Designing a minibinder against molybdopterin synthase

A phenylalanine on one of the target's helices lies in the middle of this site, with a tyrosine close by, an arginine and a glutamate further along the helix, and two tryptophans on neighbouring strands. The target is the catalytic subunit of molybdopterin synthase from Brevundimonas, and the binder is a helical protein of 93 residues. All structures and binding effects described here are computed; none is measured.

Target sequence: MIRITQDPIDAAELLRGFCQDRLDTGAVVSFTGLTRGRTGDRTVDALTLEAYPGFTERVMEEIEADARARFDIQDALTVHRWGTIAVGEPVIFVAVAAAHRRSAFEAADFLMDHFKTRAPFWKREDGPDGRRWIEPRDQDHADLTRWAEETP

Starting binder: SYMDKLDRLFKILEKILKKKPDKEARFKFEFLKAFFDYIKDTGHYDIEDVKELREGLKEFLESSSDFTDEERDVFRKIIKLLQKLEEELEKNQ

Here is the predicted structure of the unmutated complex.
């Protein structure tokens, strides 16, 4: 399930709710992405993400469907925040349920790589040095290459 | 089709924006064009998607003063086609 929201993310509550009443699940893997106070040598105060809600949600739903087709998973939950997000606050929560841990880990990893590269957001960093719009290609390429090289 | 006409006009607009010095405006347009490309390529859209695309384009045009009258006409043609598409979708509800 994909949900985008401007509301703060409570990762602990989301994980607790996601694990509830599962009788045939052997593993849950979760990831929480936080807003960092630095990008390279630049101080960052906040991250602003813009979205077209219908567009972004549907692209992320397609990515989840791809993960469900590739990996033997029972359920997935993604909550992604948009708007202005202060440093140290969660920006994304991902959880995956599967019978076996390998499937849960691989699907969570796949989801994060593809959300980071394909989910349509327009991103801006705000800091004491002013505003900087994040160019998606440079950031996305570097992150994707690293994750691909770490498969067993 | 509406999508073929829109695609040609969006490509013209992309070329116009590549020549402008304002990188922020270009990145905002690339985001808007990614939305259009998605609905064109998938064929999955409704009247609300078309309205959101049209409003995004109007907002983009209103936030910039760096366009000639000829360049603004390209925006107006796209907006008009999107309005016609909204009317077609409303008839088929």
């Amino acid at each position: 399930m994909i949900r985008i929201t401007q509301d703060p993310i409570d990762a602990a509550e989301l994980l607790r709710g996601f694990c509830q009443d599962r009788l045939d699940t052997g593993a849950v893997v979760s990831f929480t992405g936080l807003t960092r106070g630095r990008t390279g040598d630049r101080t960052v105060d906040a991250l602003t993400l813009e979205a077209y809600p219908g567009f972004t949600e549907r692209v992320m739903e397609e990515i989840e469907a791809d993960a469900r087709a590739r990996f033997d998973i029972q359920d997935a939950l993604t909550v992604h925040r948009w708007g202005t997000i202060a440093v140290g606050e969660p920006v994304i929560f991902v959880a995956v349920a599967a019978a076996h841990r390998r499937s849960a880990f691989e699907a969570a990893d796949f989801l994060m790589d593809h959300f980071k590269t394909r989910a349509p957001f327009w991103k801006r960093e705000d800091g004491p040095d002013g505003r900087r719009w994040i160019e998606p290609r440079d950031q996305d390429h570097a992150d994707l290459t690293r994750w691909a090289e770490e498969t067993p | 089709s509406y999508m073929d006409k829109l695609d040609r006009l969006f490509k013209i607009l992309e070329k116009i924006l590549k020549k402008k010095p304002d990188k922020e405006a270009r990145f905002k347009f690339e985001f808007l064009k990614a939305f259009f490309d998605y609905i064109k390529d998938t064929g999955h859209y409704d009247i609300e998607d078309v309205k959101e695309l049209r409003e995004g384009l109007k907002e983009f045009l209103e936030s910039s003063s760096d366009f000639t009258d000829e360049e603004r006409d390209v925006f107006r043609k796209i907006i008009k086609l999107l309005q016609k598409l909204e009317e077609e979708l409303e008839k088929n509800q």

The binder lays its second helix across the site, from Glu24 near the target's Trp122 and Trp133 to Tyr38 near the target's Arg58 and Glu62, with further contacts from its third helix. Each variant is compared with the reference, meaning the best design so far, initially the starting binder.

The variant with histidine in place of Phe27, on the binder's second helix, is predicted to bind far better. Phenylalanine packs against the target's Trp133 and Glu135, while histidine keeps only Trp133. Elsewhere, binder Lys28 gains a salt bridge to target Glu50, and the backbone of binder His44 a hydrogen bond to target Arg58. A smaller, more polar ring may suit a spot beside a carboxylate. This variant becomes the reference.

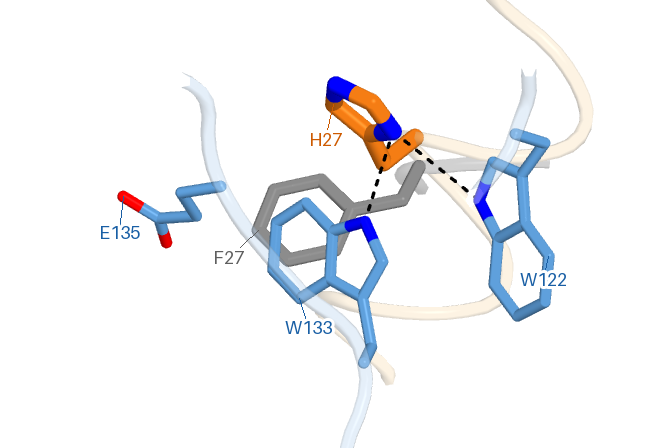
Histidine in place of Phe27 near target Trp122, Trp133 and Glu135, with the old side chain gray, the new one orange and target residues blue. The close-ups each come from a single predicted structure, whose polar contacts are dashed; the text counts only contacts that most of the models share.

Aspartate in place of Lys23, on the second helix, with lysine in place of Glu52, on the third, makes predicted binding much weaker. Position 23 loses its salt bridge to target Glu135 and most of its contact with Trp133. Position 52 trades packing on target Tyr52 for a hydrogen bond to the backbone of Pro53, and binder Glu24, Leu32 and Ala34 each lose an aromatic contact. Either charge reversal could be responsible, and neither is kept.

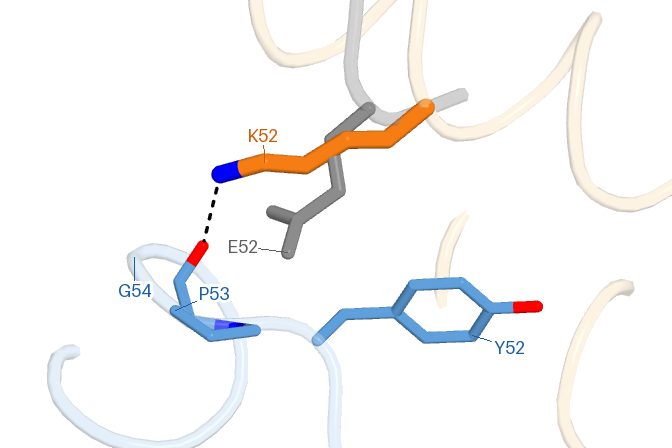
Lysine in place of binder Glu52, with target Tyr52, Pro53 and Gly54.

With leucine in place of both Phe31 (second helix) and Asp49 (third helix), modelled binding is better than the reference's. Leu31 keeps the target's Tyr52, Pro120 and Phe121 but gives up Glu50, Ala51 and Trp122. Leu49 replaces a salt bridge to target Arg58 with packing on Gly54 and Arg58, and binder Asp46 takes over the charge pairing. Binder Glu52 gains hydrogen bonds to the backbone of target Gly54 and Phe55, while Lys23 and His44 lose their hold on the target. The helices may settle more comfortably, though neither leucine can be credited separately. Both join His27 in the new reference.

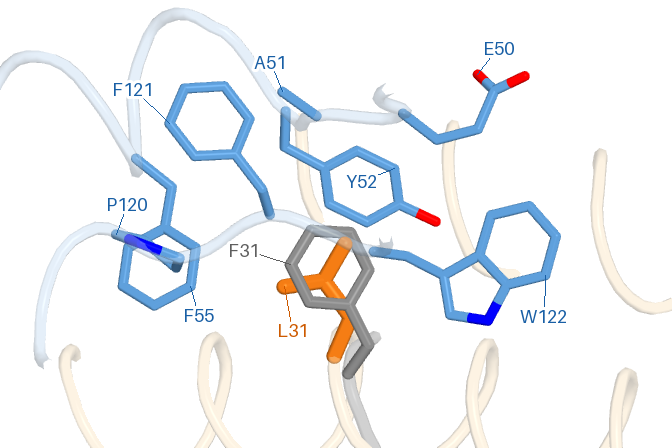
Leucine in place of Phe31, with target residues including Tyr52, Pro120, Phe121 and Trp122.

The variant with lysine in place of Glu30 and glutamate in place of Ala34, both on the second helix, is expected to bind about equally well. Position 30, previously without a steady contact, forms a salt bridge to target Glu135, and position 34 still touches target Phe55. Surface salt bridges often gain little over contact with water, which may apply here. The reference stands.

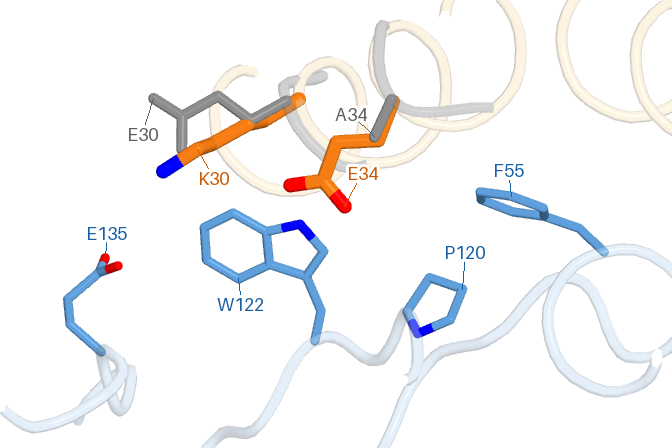
Lysine in place of Glu30 and glutamate in place of Ala34, with target Phe55, Pro120, Trp122 and Glu135.

Glutamate in place of Ala34 alone makes no real difference to predicted binding. Both side chains rest against target Phe55, so the position seems open enough for a carboxylate to reach solvent. Alanine stays.

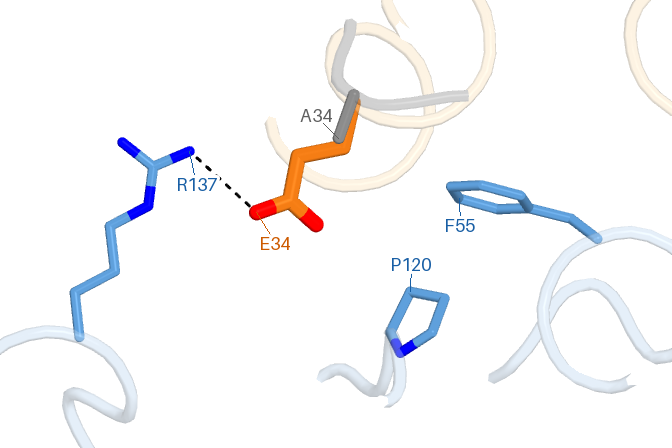
Glutamate in place of Ala34, with target Phe55, Pro120 and Arg137.

With arginine in place of Lys28, on the second helix, expected binding is on par with the reference's. Arginine keeps lysine's packing on target Trp122 and adds a salt bridge to Glu50, a pairing that lysine lacks in the current reference. The extra charge pair brings no evident benefit, and the mutation is dropped.

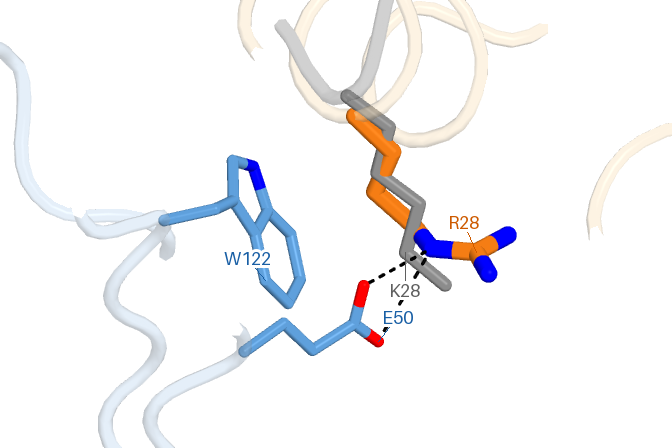
Arginine in place of Lys28, with target Glu50 and Trp122.

The variant with arginine in place of Phe35, midway along the second helix, is predicted to bind far worse. Phenylalanine packs against the target's Tyr52 and Phe55, whereas with arginine the complex cannot be modelled reliably, so its contacts are unknown. A charged group is plausibly hard to accommodate in this aromatic cluster. Phe35 stays.

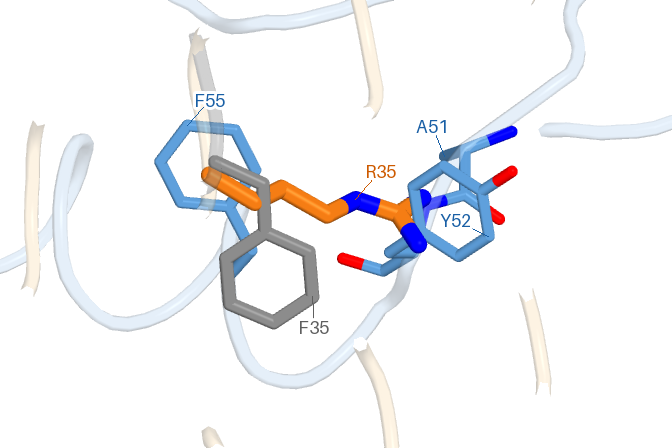
Arginine in place of Phe35, overlaid on the earlier design's pose, with target Ala51, Tyr52 and Phe55.

Glutamate in place of Lys23 with tryptophan in place of Tyr38, at opposite ends of the second helix, leaves predicted binding about the same. Glu23 packs on target Trp133, which lysine now only grazes. Trp38 covers the target's Phe55, Arg58, Val59 and Glu62 as tyrosine does, but lacks its hydrogen bond to Glu62. Binder Leu31 gains some packing, Glu24 and Ala34 lose some, and Glu30 comes near the like charge of target Glu135. These shifts may cancel, and neither mutation is kept.

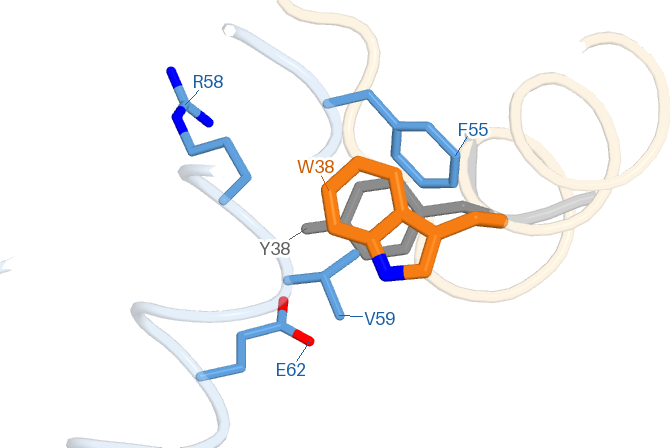
Tryptophan in place of Tyr38, with target Phe55, Arg58, Val59 and Glu62.

With leucine in place of Ala34 and aspartate in place of the loop residue His44, computed binding roughly matches the reference's. Leucine touches target Phe55, as alanine does. Histidine only brushes target Arg58 and Glu62, while aspartate forms a salt bridge to Arg58. Binder Asp46 already pairs with that arginine and now packs on it too, so a second acid may be redundant. The reference is unchanged.

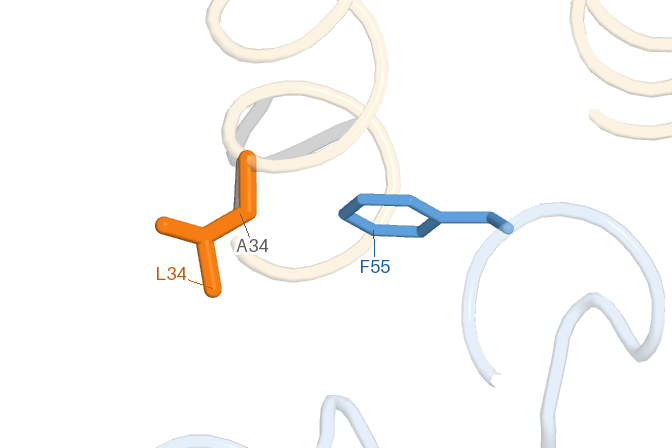
Leucine in place of Ala34, with target Phe55.

The variant with phenylalanine in place of Leu49 is predicted to bind worse. Leucine lies against the target's Gly54 and Arg58; the ring keeps Arg58 but moves from Gly54 to Phe55, and binder Leu31 picks up target Ala51. Glycine lets a partner come close to the helix backbone, and leucine may fit that surface better than a broad, rigid ring. Leu49 stays.

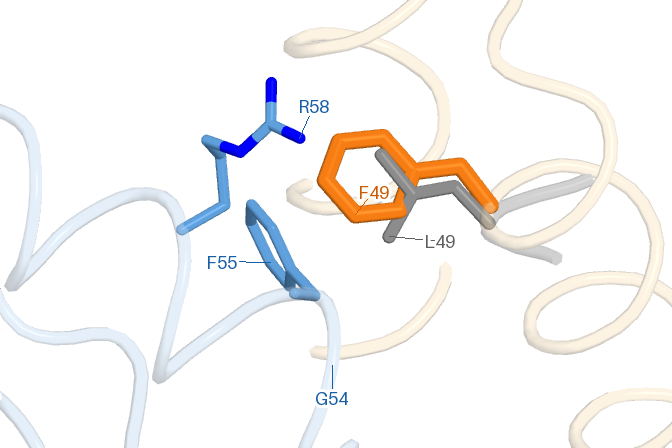
Phenylalanine in place of Leu49, with target Gly54, Phe55 and Arg58.

Tryptophan in place of Tyr38 alone makes predicted binding essentially no different. It packs on the same target residues without tyrosine's hydrogen bond to Glu62. Binder His44 now bonds to that glutamate, and Ala34 loses touch with target Phe55. Aromatic coverage appears to matter more here than the hydroxyl group. Tyrosine is retained.

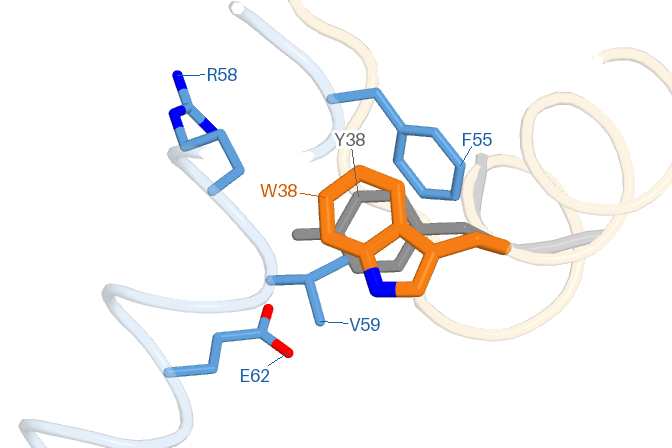
Tryptophan in place of Tyr38, with target Phe55, Arg58, Val59 and Glu62.

With glutamine in place of Phe35, modelled binding is far worse than the reference's. Glutamine reaches target Phe55 but not Tyr52. Binder Glu24 and Lys28 both leave target Trp122, Glu24 approaches the like-charged Glu50, and Leu31 gains contact with Glu50 and Trp122. A polar amide seems unable to seat the helix as the hydrophobic ring does, and it is discarded.

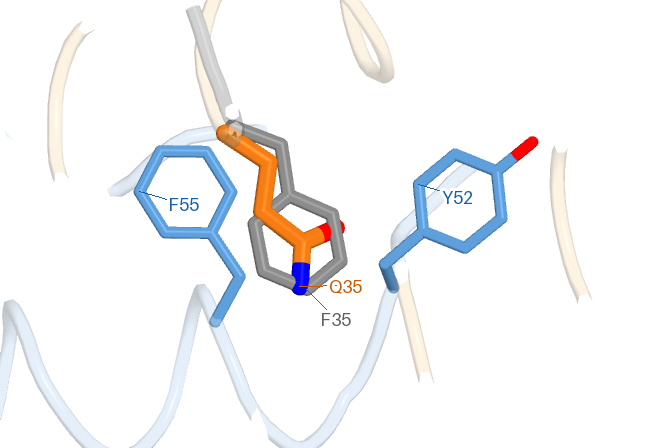
Glutamine in place of Phe35, with target Tyr52 and Phe55.

The variant with glutamine in place of Glu24 and phenylalanine in place of Leu49 is expected to bind far worse. Gln24 adds target Trp133 to glutamate's contact with Trp122, Phe49 touches Gly54 and Arg58 as leucine does, and binder Lys28 gains packing on target Glu50. These contacts do not explain the loss. It exceeds the predicted loss from Phe49 alone, hinting that Glu24's charge helps, perhaps because target Arg124 and Arg131 lie nearby. Neither mutation is kept.

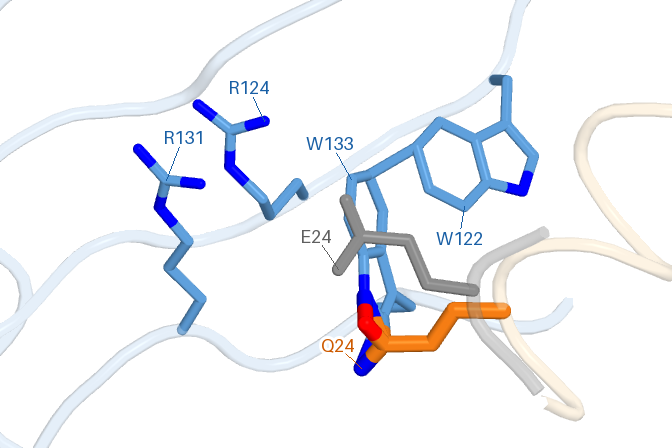
Glutamine in place of Glu24, with target Trp122, Arg124, Arg131 and Trp133.

Arginine in place of Lys28 with lysine in place of Glu88 leaves expected binding about where it is. Arg28 again adds a salt bridge to target Glu50 while staying on Trp122. Position 88, on the fourth helix, has no steady target contact with either charge, consistent with its apparent indifference. The reference stands.

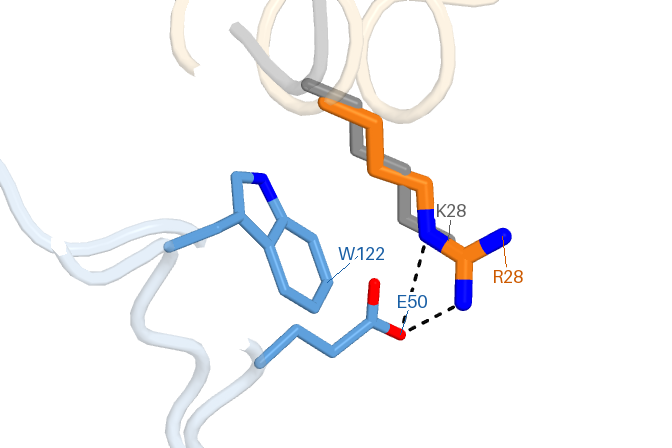
Arginine in place of Lys28, with target Glu50 and Trp122.

With tyrosine in place of Phe35, predicted binding is worse than the reference's, though it falls less than with arginine or glutamine. The ring still packs on the target's Tyr52 and Phe55. The added hydroxyl may crowd the site or shed water without finding a partner. Phenylalanine stays.

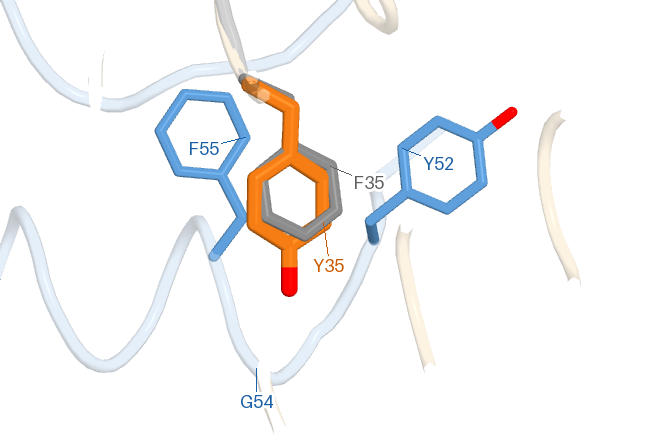
Tyrosine in place of Phe35, with target Tyr52, Gly54 and Phe55.

The variant with methionine in place of Phe75, on the fourth helix, is predicted to bind about equally well. Neither side chain steadily contacts the target. Binder His27 gains a hydrogen bond to target Glu135 without evident benefit, and the mutation is not adopted.

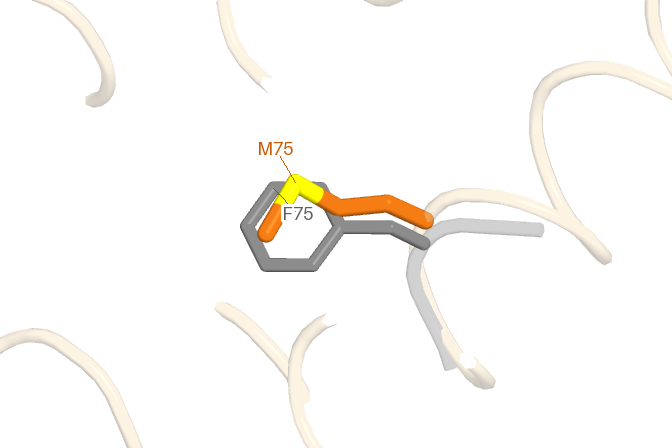
Methionine in place of Phe75, with no target residue close enough to be drawn.

Leucine in place of Ala34 alone makes no appreciable difference to computed binding. It meets target Phe55 just as alanine does, while binder Leu31 loses contact with target Phe121. Added hydrophobic bulk seems to earn nothing here, so alanine remains.

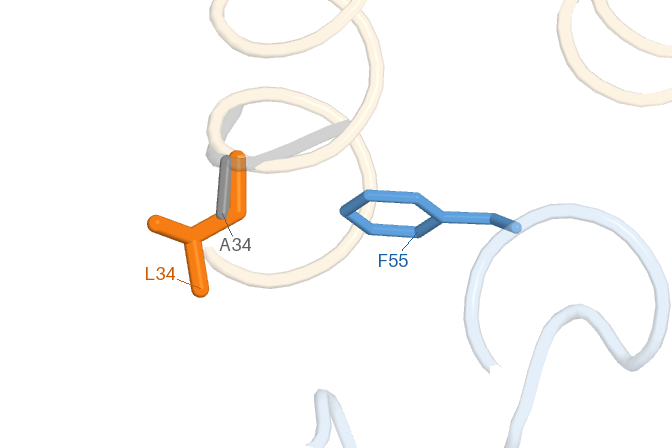
Leucine in place of Ala34, with target Phe55.

With phenylalanine in place of Leu31 and isoleucine in place of Phe35, modelled binding is far worse than the reference's. Phe31 keeps target Tyr52 and Phe121 and exchanges Pro120 for Trp122. Ile35 still touches target Tyr52 and Phe55, and binder Leu49 shifts from Gly54 to Phe55. A branched side chain may fill the space at 35 less well than a flat ring, but the return to Phe31 could share the blame. Both mutations are dropped.

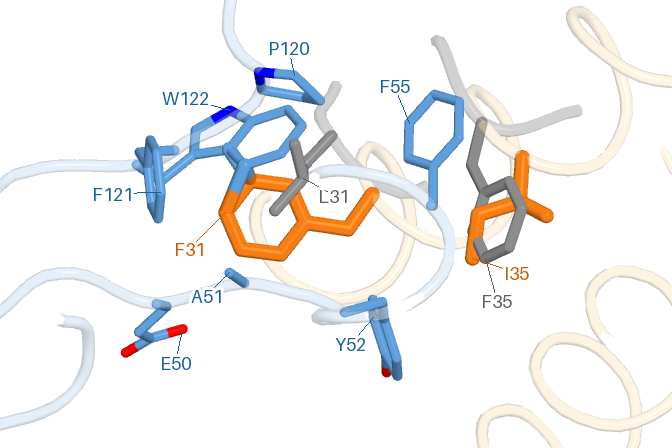
Phenylalanine in place of Leu31 and isoleucine in place of Phe35, with target residues including Tyr52, Phe55, Pro120, Phe121 and Trp122.

The best design overall has histidine in place of Phe27 and leucine in place of both Phe31 and Asp49. It is predicted to bind far better than the starting binder, with a confidently modelled interface.

Final binder: SYMDKLDRLFKILEKILKKKPDKEARHKFELLKAFFDYIKDTGHYDIELVKELREGLKEFLESSSDFTDEERDVFRKIIKLLQKLEEELEKNQ

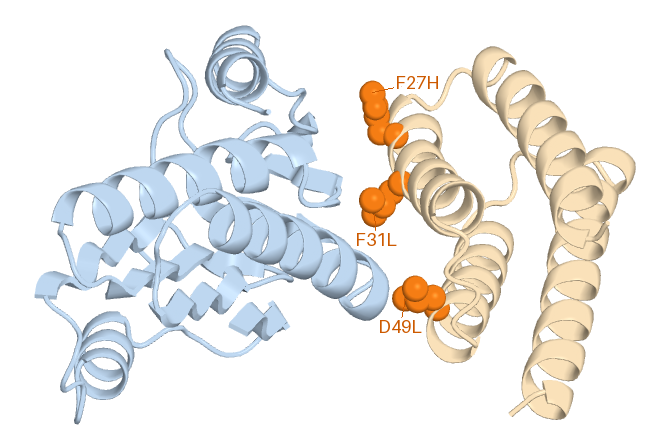
The final complex, with the target pale blue, the binder pale orange and the side chains that differ from the start as orange spheres.

The predictions favor a helix laid across the target's Tyr52 and Phe55, anchored by phenylalanine at binder position 35. Arginine, glutamine and even tyrosine there all weaken modelled binding. Around that anchor, the predictions favor histidine at 27 against target Trp133 and, as a pair, leucine at 31 against target Tyr52, Pro120 and Phe121 and leucine at 49 against target Gly54 and Arg58. Position 38 takes either tyrosine or tryptophan over the target's helix.

Among the polar contacts, the favored design pairs binder Asp46 with target Arg58 and bonds binder Glu52 to the backbone of target Gly54 and Phe55, while binder Glu24 and Lys28 rest on target Trp122. The predictions lean toward keeping both glutamates, although the evidence for each comes from a double mutation. Position 34 tolerates small, acidic or hydrophobic side chains, and extra salt bridges from positions 28, 30 or 44 bring no predicted gain. What the predictions argue against most clearly is polarity at position 35, followed by phenylalanine at 49.